The target is the TIR-like domain-containing protein ThsB, from the bacterial Thoeris system: MAKKKVFVSFDYTNDKHYKFLLNAWDANKNLDFVFNDCSSDEIQSNNIPTIRGGLTRRINTTTYTLVIVGKEANKQHKDHVDIGYKNWINFEVAKSKEHGNKLVAVKLDKSYESPDQLLNSGAKWAMSFSQDAIIKALNEA

The starting design was a 94-residue minibinder: DKLLDKFMDKVQKYLAKIVKKSGGSKALSEAQLAVIKLFEKVKEEGIEKYTEKIFRKFFKKLEKKLNKKNQKLFRKFQKFFFKEYRKFLKERSQ

Co-folded model of the target and the binder:
């Protein structure tokens, strides 16, 4: 059976190694989810409409979205006006909601501020950044 | 600190490859997470507060939690880590 595709929304600059940890889980045949093929990998463009379109197309290939909430996950982006949301993570959560994706989130630290778009979204929260907690949250989403 | 970031990125990428080779082992993934958290702490406290002895003690604690197959893989990471760490120290002193 084909694994369920998870779009991973994350802050590349600060939190990329958590994404790389998730990618290694795709090698585990006992998991029902894949993370590597459907994520917010960098798009080779400085054109904001092009980036918006590319991210939307990637999200539209998935049924789940996992948000990694790091220290800058809700920080205002300098281009927030052109993005149309506070930052790219908020854009990605908004587009995930529009596509009907099931939402899961995990805070890297309890003190970190959640992206605004997760408020009242019905997202399921993984209690820690662990395989068991994240897979449990994905199954319950 | 560009040199520190480069060193940390390189060794963490290598560890990710080791974990992937293990078939995404849960135990090695936990060790990888522990290394990620260690490096966050190193950046907060300053690399000067850390020594080869401190890193060896930390990795030994993680290694003890692994089975024999995963210990072999984690030792490959440790060899790579200390090779790159010594290279980093040499470059930093220049």
């Amino acid at each position: 059976m084909a694994k369920k595709k998870v779009f991973v929304s994350f802050d590349y600059t600060n939190d990329k190694h958590y994404k790389f940890l998730l990618n290694a889980w795709d090698a585990n045949k006992n998991l029902d989810f894949v993370f590597n093929d459907c994520s917010s990998d960098e798009i080779q463009s400085n054109n904001i409409p092009t980036i918006r379109g590319g991210l939307t197309r990637r999200i539209n290939t998935t049924t789940y979205t996992l948000v990694i909430v790091g220290k800058e996950a809700n920080k205002q982006h300098k281009d927030h006006v052109d993005i149309g949301y506070k930052n790219w993570i908020n854009f990605e959560v908004a587009k995930s909601k529009e596509h009907g994706n099931k939402l899961v989130a995990v805070k890297l630290d309890k003190s970190y501020e959640s992206p605004d778009q997760l408020l009242n979204s019905g997202a399921k929260w993984a209690m820690s950044f662990s395989q068991d907690a994240i897979i449990k949250a994905l199954n319950e989403a | 600190d560009k040199l520190l970031d480069k060193f940390m990125d390189k060794v963490q990428k290598y560890l990710a490859k080791i974990v992937k080779k293990s078939g995404g082992s849960k135990a090695l993934s936990e060790a990888q997470l522990a290394v990620i958290k260690l490096f966050e702490k190193v950046k907060e406290e300053g690399i000067e507060k850390y020594t080869e002895k401190i890193f060896r003690k930390f990795f030994k604690k993680l290694e003890k939690k692994l089975n024999k197959k995963n210990q072999k893989l984690f030792r490959k990471f440790q060899k790579f880590f200390f090779k790159e760490y010594r290279k980093f120290l040499k470059e930093r002193s220049q």

The target site comprised a helical stretch from Lys16 to Ala27, along with Asn28, Leu108 and Phe129 through Asp132. The binder faced it with its first and second helices. All structures and binding effects described here were computed rather than measured. Each variant was compared with the reference, the best design up to that point, and every substitution was in the binder.

## Variant 1: positions 9 and 37

Glutamate in place of Asp9 was combined with methionine in place of Lys37. Asp9 had formed a salt bridge with target Lys16 and a hydrogen bond with His17, while Lys37 had hydrogen-bonded to target Tyr18 and the Leu108 backbone. Predicted binding was far weaker. Glu9 kept the salt bridge, but the hydrogen bonds from both positions disappeared, and either substitution could have been responsible.

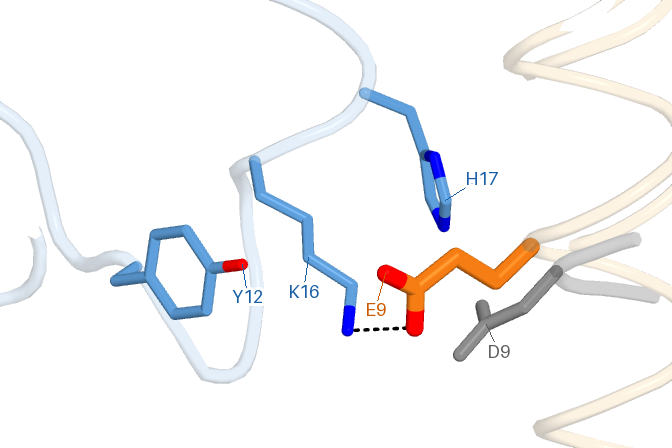
Glutamate in place of Asp9 near target Tyr12, Lys16 and His17, with the old side chain gray, the new one orange and target residues blue. The close-ups each come from a single predicted structure, whose polar contacts are dashed; the text follows the consensus of the predictions, so the two can differ.

## Variant 2: position 12

Glutamate was tried in place of Gln12, which lay against target His17. The variant scored far below the reference. Glu12 reached target Phe20 as well, but binder Ser29 lost its hydrogen bond to target Trp25. A charge may have been poorly tolerated beside the rings of His17 and Phe20.

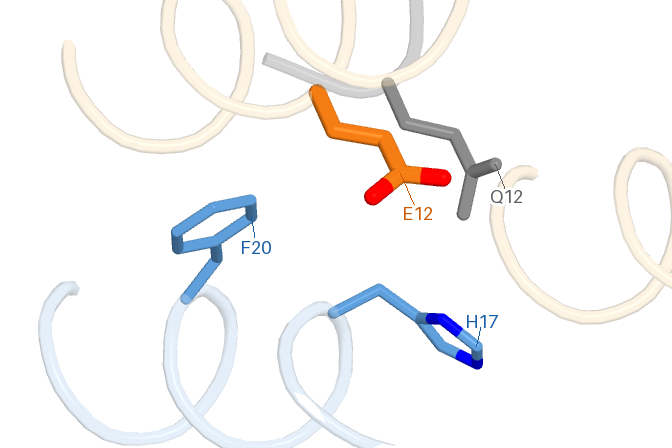
Glutamate in place of Gln12, with target His17 and Phe20.

## Variant 3: position 36

Methionine went in place of Ile36, which nestled against target His17, Tyr18 and Leu21. Predicted binding became much weaker. Met36 touched the same residues, so the contacts offered little explanation, although a flexible chain may have fitted less snugly than branched isoleucine.

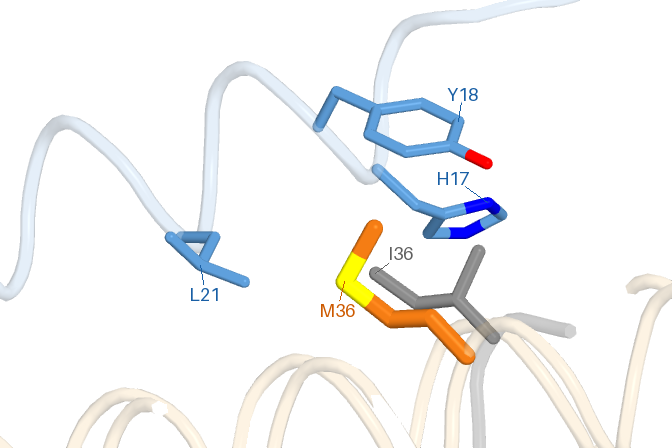
Methionine in place of Ile36, with target His17, Tyr18 and Leu21.

## Variant 4: positions 26 and 36

This variant had glutamine in place of Lys26, the salt-bridge partner of target Asp132, and leucine in place of Ile36 beside target His17, Tyr18 and Leu21. It scored well below the reference. Gln26 offered Asp132 only a hydrogen bond, and Leu36 missed Leu21. The lost charge pair and altered shape could both have contributed.

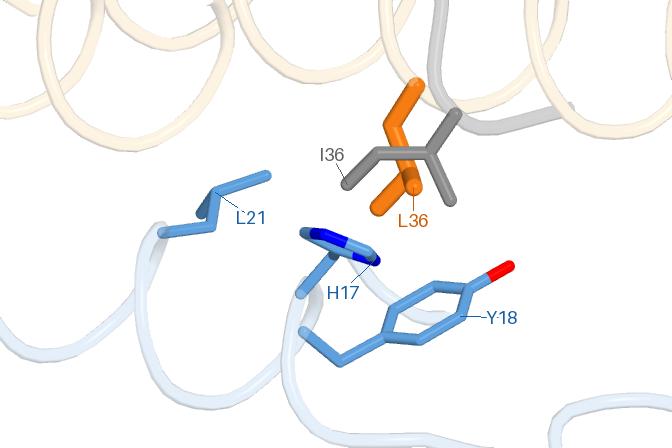
Leucine in place of Ile36, with target His17, Tyr18 and Leu21.

## Variant 5: position 36

Valine in place of Ile36 shortened the side chain facing target His17, Tyr18 and Leu21. Modelled binding was weaker, though less severely than with methionine. Val36 no longer reached Leu21. Valine shares isoleucine's branching near the backbone, suggesting that both shape and size mattered.

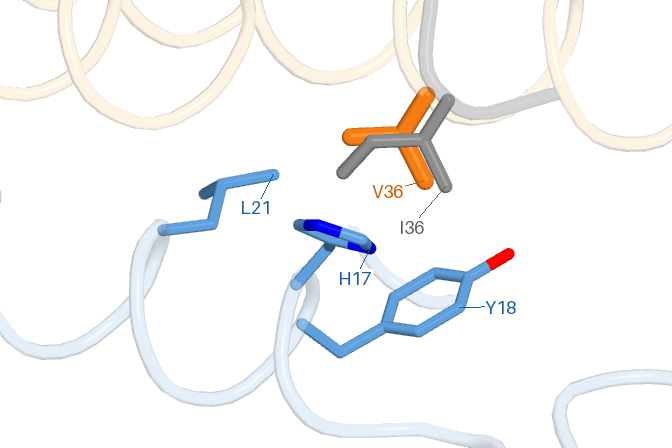
Valine in place of Ile36, with target His17, Tyr18 and Leu21.

## Variant 6: position 40

Arginine in place of Glu40 reversed the charge of a residue hydrogen-bonded to target Tyr18. The result scored below the reference. Arg40 gained a salt bridge to target Asp15 and a hydrogen bond to the Asn14 backbone, but neither it nor binder Lys37 hydrogen-bonded to Tyr18. The new interactions apparently did not compensate.

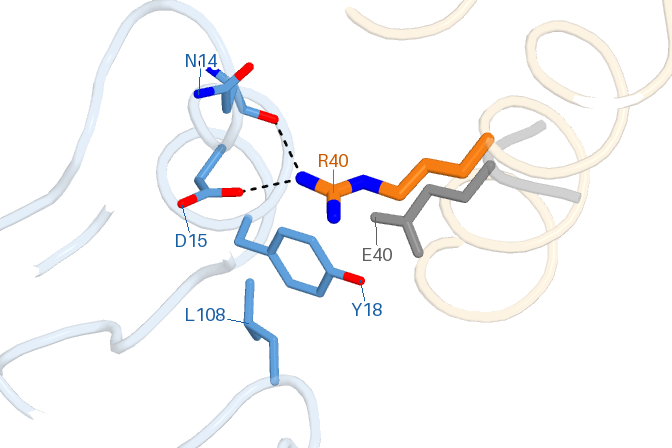
Arginine in place of Glu40, with target Asn14, Asp15, Tyr18 and Leu108.

## Variant 7: position 12

Methionine was introduced in place of Gln12, next to target His17. Predicted binding was stronger, and this variant became the reference. Met12 lay against both His17 and Phe20 of the target. Glutamate had reached the same rings, so the benefit probably came from presenting them with a nonpolar side chain.

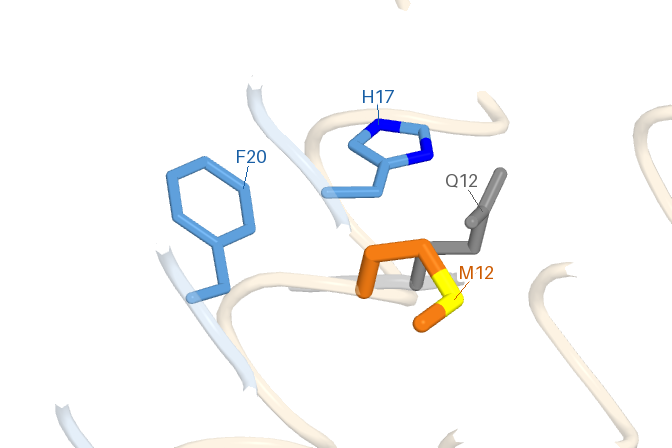
Methionine in place of Gln12, with target His17 and Phe20.

## Variant 8: position 8

Glutamine was placed at position 8 instead of methionine, which only grazed target His17. The variant scored level with the reference and was not retained. Gln8 settled against His17, while binder Met12 and Lys13 lost touch with target Phe20, perhaps offsetting any gain.

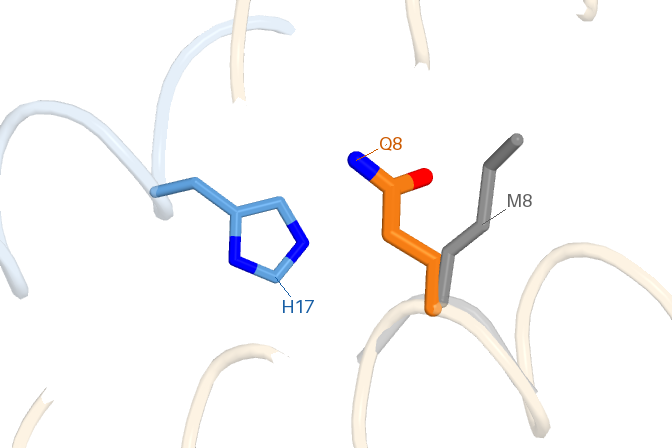
Glutamine in place of Met8, with target His17.

## Variant 9: position 21

Leucine was tested in place of Lys21, a first-helix residue without persistent target contact. Predicted binding was essentially unchanged, and lysine stayed. The leucine also remained clear of the target, which probably explained the indifference.

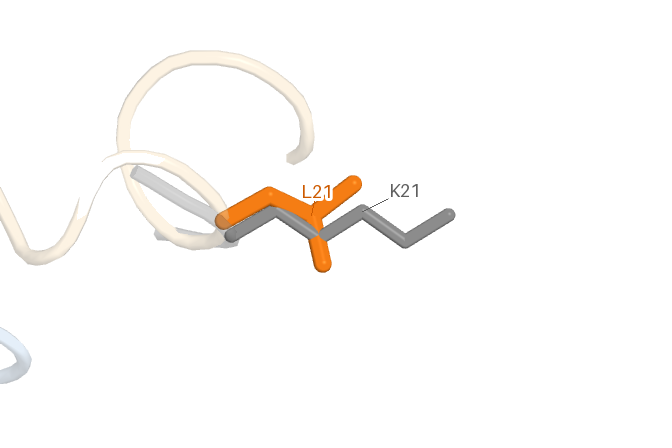
Leucine in place of Lys21, with no target residue close enough to show.

## Variant 10: position 29

Threonine in place of Ser29 added a methyl group to a residue hydrogen-bonded to target Trp25. Weaker binding was predicted. Thr29 rested against Trp25 without the hydrogen bond, suggesting that the methyl group interfered with placing the hydroxyl.

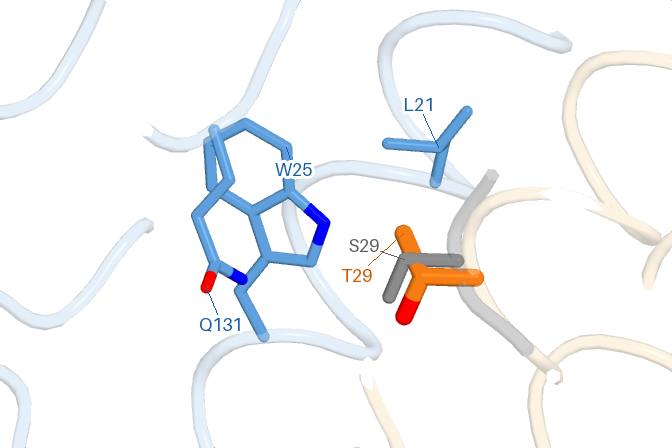
Threonine in place of Ser29, with target Leu21, Trp25 and Gln131.

## Variant 11: positions 33 and 36

Tyrosine in place of Leu33 accompanied arginine in place of Ile36. Both original residues had touched target Tyr18 and Leu21, with Leu33 also reaching Phe129 and Ile36 reaching His17. The pair scored far below the reference. Arg36 hydrogen-bonded to His17, but neither replacement touched Leu21, and Tyr33 missed Phe129. Larger, more polar side chains seemed ill-suited to this hydrophobic patch, though their effects were not separated.

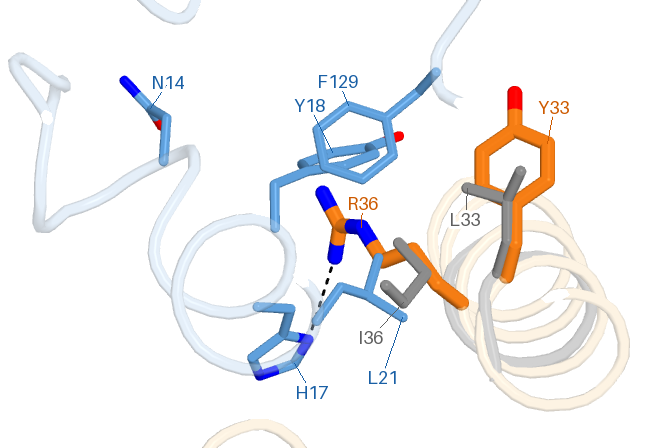
Tyrosine in place of Leu33 and arginine in place of Ile36, with target Asn14, His17, Tyr18, Leu21 and Phe129.

## Variant 12: positions 16 and 36

Arginine in place of Ala16, which brushed target Phe20 and Ala24, was paired with methionine in place of Ile36 beside target His17, Tyr18 and Leu21. Predicted binding was far weaker. The binder could not be placed reliably, leaving no contacts to interpret. Met36 had been damaging alone, so the arginine's role was uncertain.

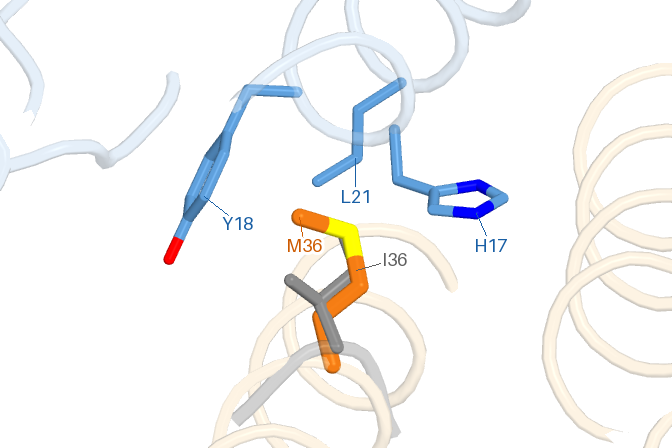
Methionine in place of Ile36, with target His17, Tyr18 and Leu21.

## Variant 13: positions 32 and 50

Asparagine went in place of Gln32, which touched target Leu21, and phenylalanine in place of Tyr50, a loop residue without lasting target contact. The variant scored above the reference and replaced it, carrying both substitutions forward with Met12. Asn32 still touched Leu21, and Phe50 remained outside the interface. Elsewhere, binder Val19 reached target Leu21 and the binder's Gly24 backbone hydrogen-bonded to target Asn28 and Gln131, while Met12 left target Phe20. The binder may have settled differently, but neither substitution could be credited alone.

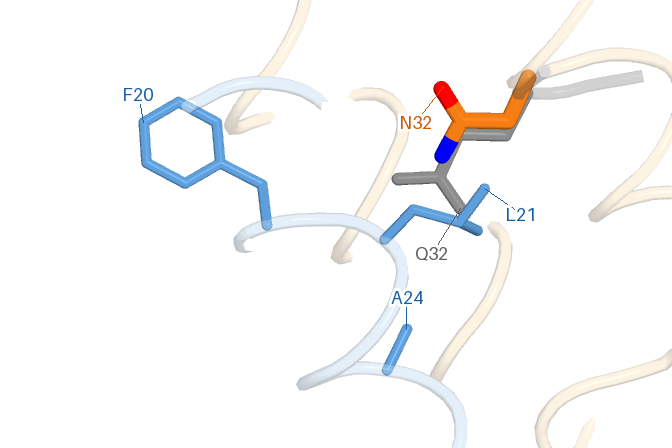
Asparagine in place of Gln32, with target Phe20, Leu21 and Ala24.

## Variant 14: position 9

Leucine in place of Asp9 removed the carboxylate that engaged target Lys16 and His17. Predicted binding hardly moved, and aspartate was kept. Leu9 lay against target Lys16 and Phe20, so nonpolar contact apparently made up for the lost salt bridge and hydrogen bond.

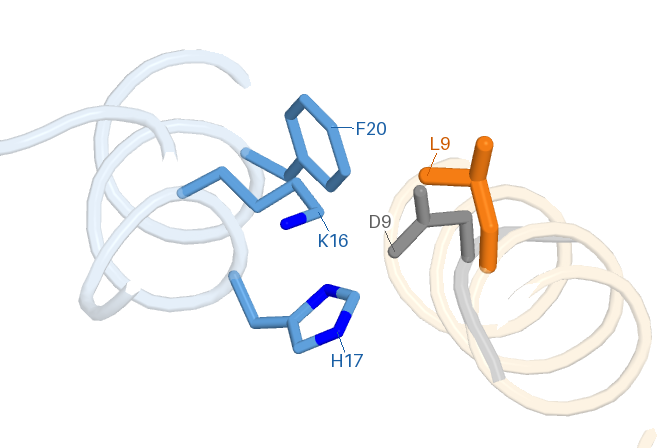
Leucine in place of Asp9, with target Lys16, His17 and Phe20.

## Variant 15: positions 16 and 26

Arginine in place of Ala16, beside target Phe20, came with leucine in place of Lys26, the partner of target Asp132. This combination scored below the reference. Arg16 still touched Phe20, while Leu26 met target Gln131 and formed no salt bridge. That loss was a plausible cause, as was crowding by arginine, since binder Lys13 and Val19 also lost contacts.

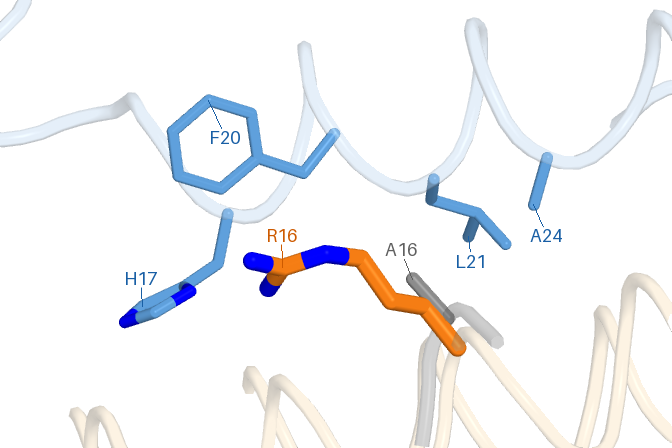
Arginine in place of Ala16, with target His17, Phe20, Leu21 and Ala24.

## Variant 16: positions 8 and 23

Leucine in place of Met8 was combined with proline in place of loop residue Gly23. Met8 had lightly touched target His17, and Gly23 had skimmed target Ala27 and Asn28. Predicted binding was comparable, and neither substitution was adopted. Leu8 remained peripheral. Pro23 pressed against Ala27 and Asn28 and made a backbone hydrogen bond to target Gln131, but binder Gly24 lost its hydrogen bonds, suggesting an even exchange.

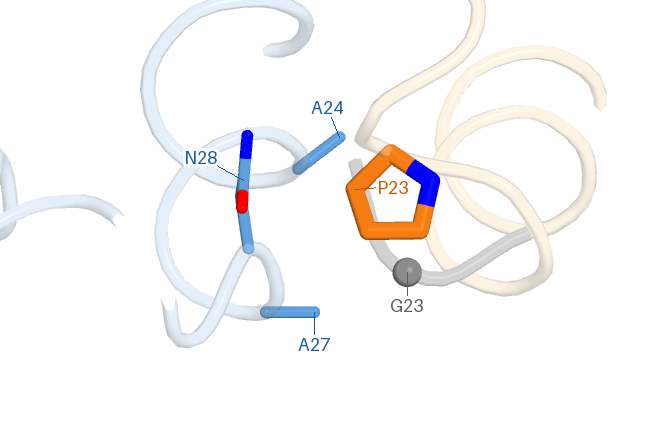
Proline in place of Gly23, with target Ala24, Ala27 and Asn28.

## Variant 17: positions 20 and 39

Valine went in place of both Lys20, which rested on target Ala24, and Phe39, which grazed target His17. The variant scored about the same as the reference, which was retained. Both valines preserved those contacts, implying that neither required the larger side chain.

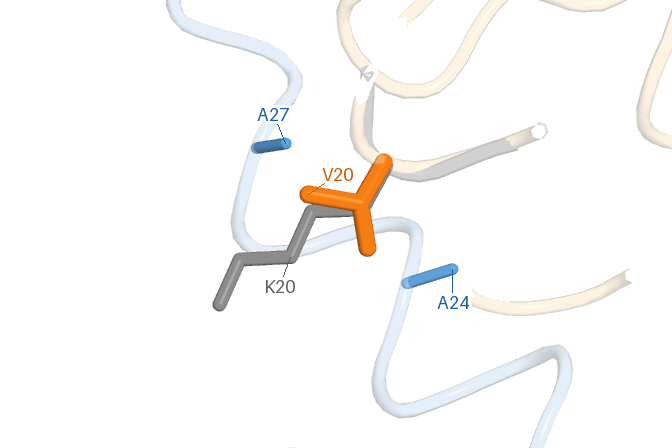
Valine in place of Lys20, with target Ala24 and Ala27.

## The resulting design

The best design was variant 13, carrying Met12, Asn32 and Phe50: DKLLDKFMDKVMKYLAKIVKKSGGSKALSEANLAVIKLFEKVKEEGIEKFTEKIFRKFFKKLEKKLNKKNQKLFRKFQKFFFKEYRKFLKERSQ

Its predicted binding was far stronger than that of the starting design, and its interface was modelled with confidence.

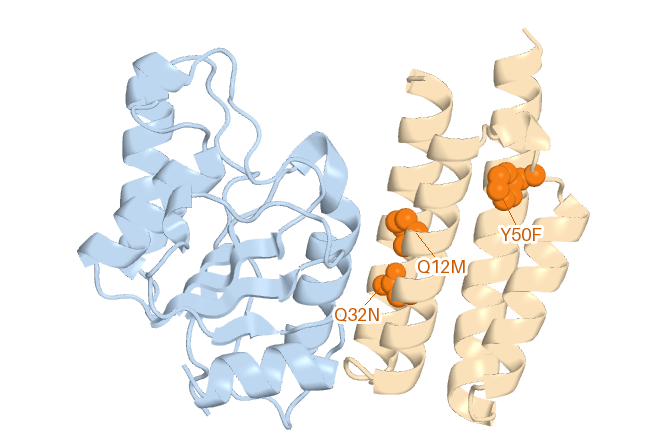
The final complex, with the target pale blue, the binder pale orange and side chains that differ from the start as orange spheres.

The predictions favored aliphatic side chains against the target's His17, Tyr18, Leu21 and Phe129, namely methionine at binder position 12, leucine at 33 and especially isoleucine at 36. Around these, they favored serine at 29 for target Trp25, and lysine at 37 and glutamate at 40 for target Tyr18. Lysine at 26 paired with target Asp132, although the evidence for positions 26, 33 and 37 came only from combined substitutions, as did that for Asn32 and Phe50.

Position 9 accepted aspartate or leucine, and positions 8, 20, 21, 23 and 39 tolerated the changes tried. The predictions argued against glutamate at 12, threonine at 29, arginine at 40 and every tested replacement of Ile36, and less conclusively against arginine at 16.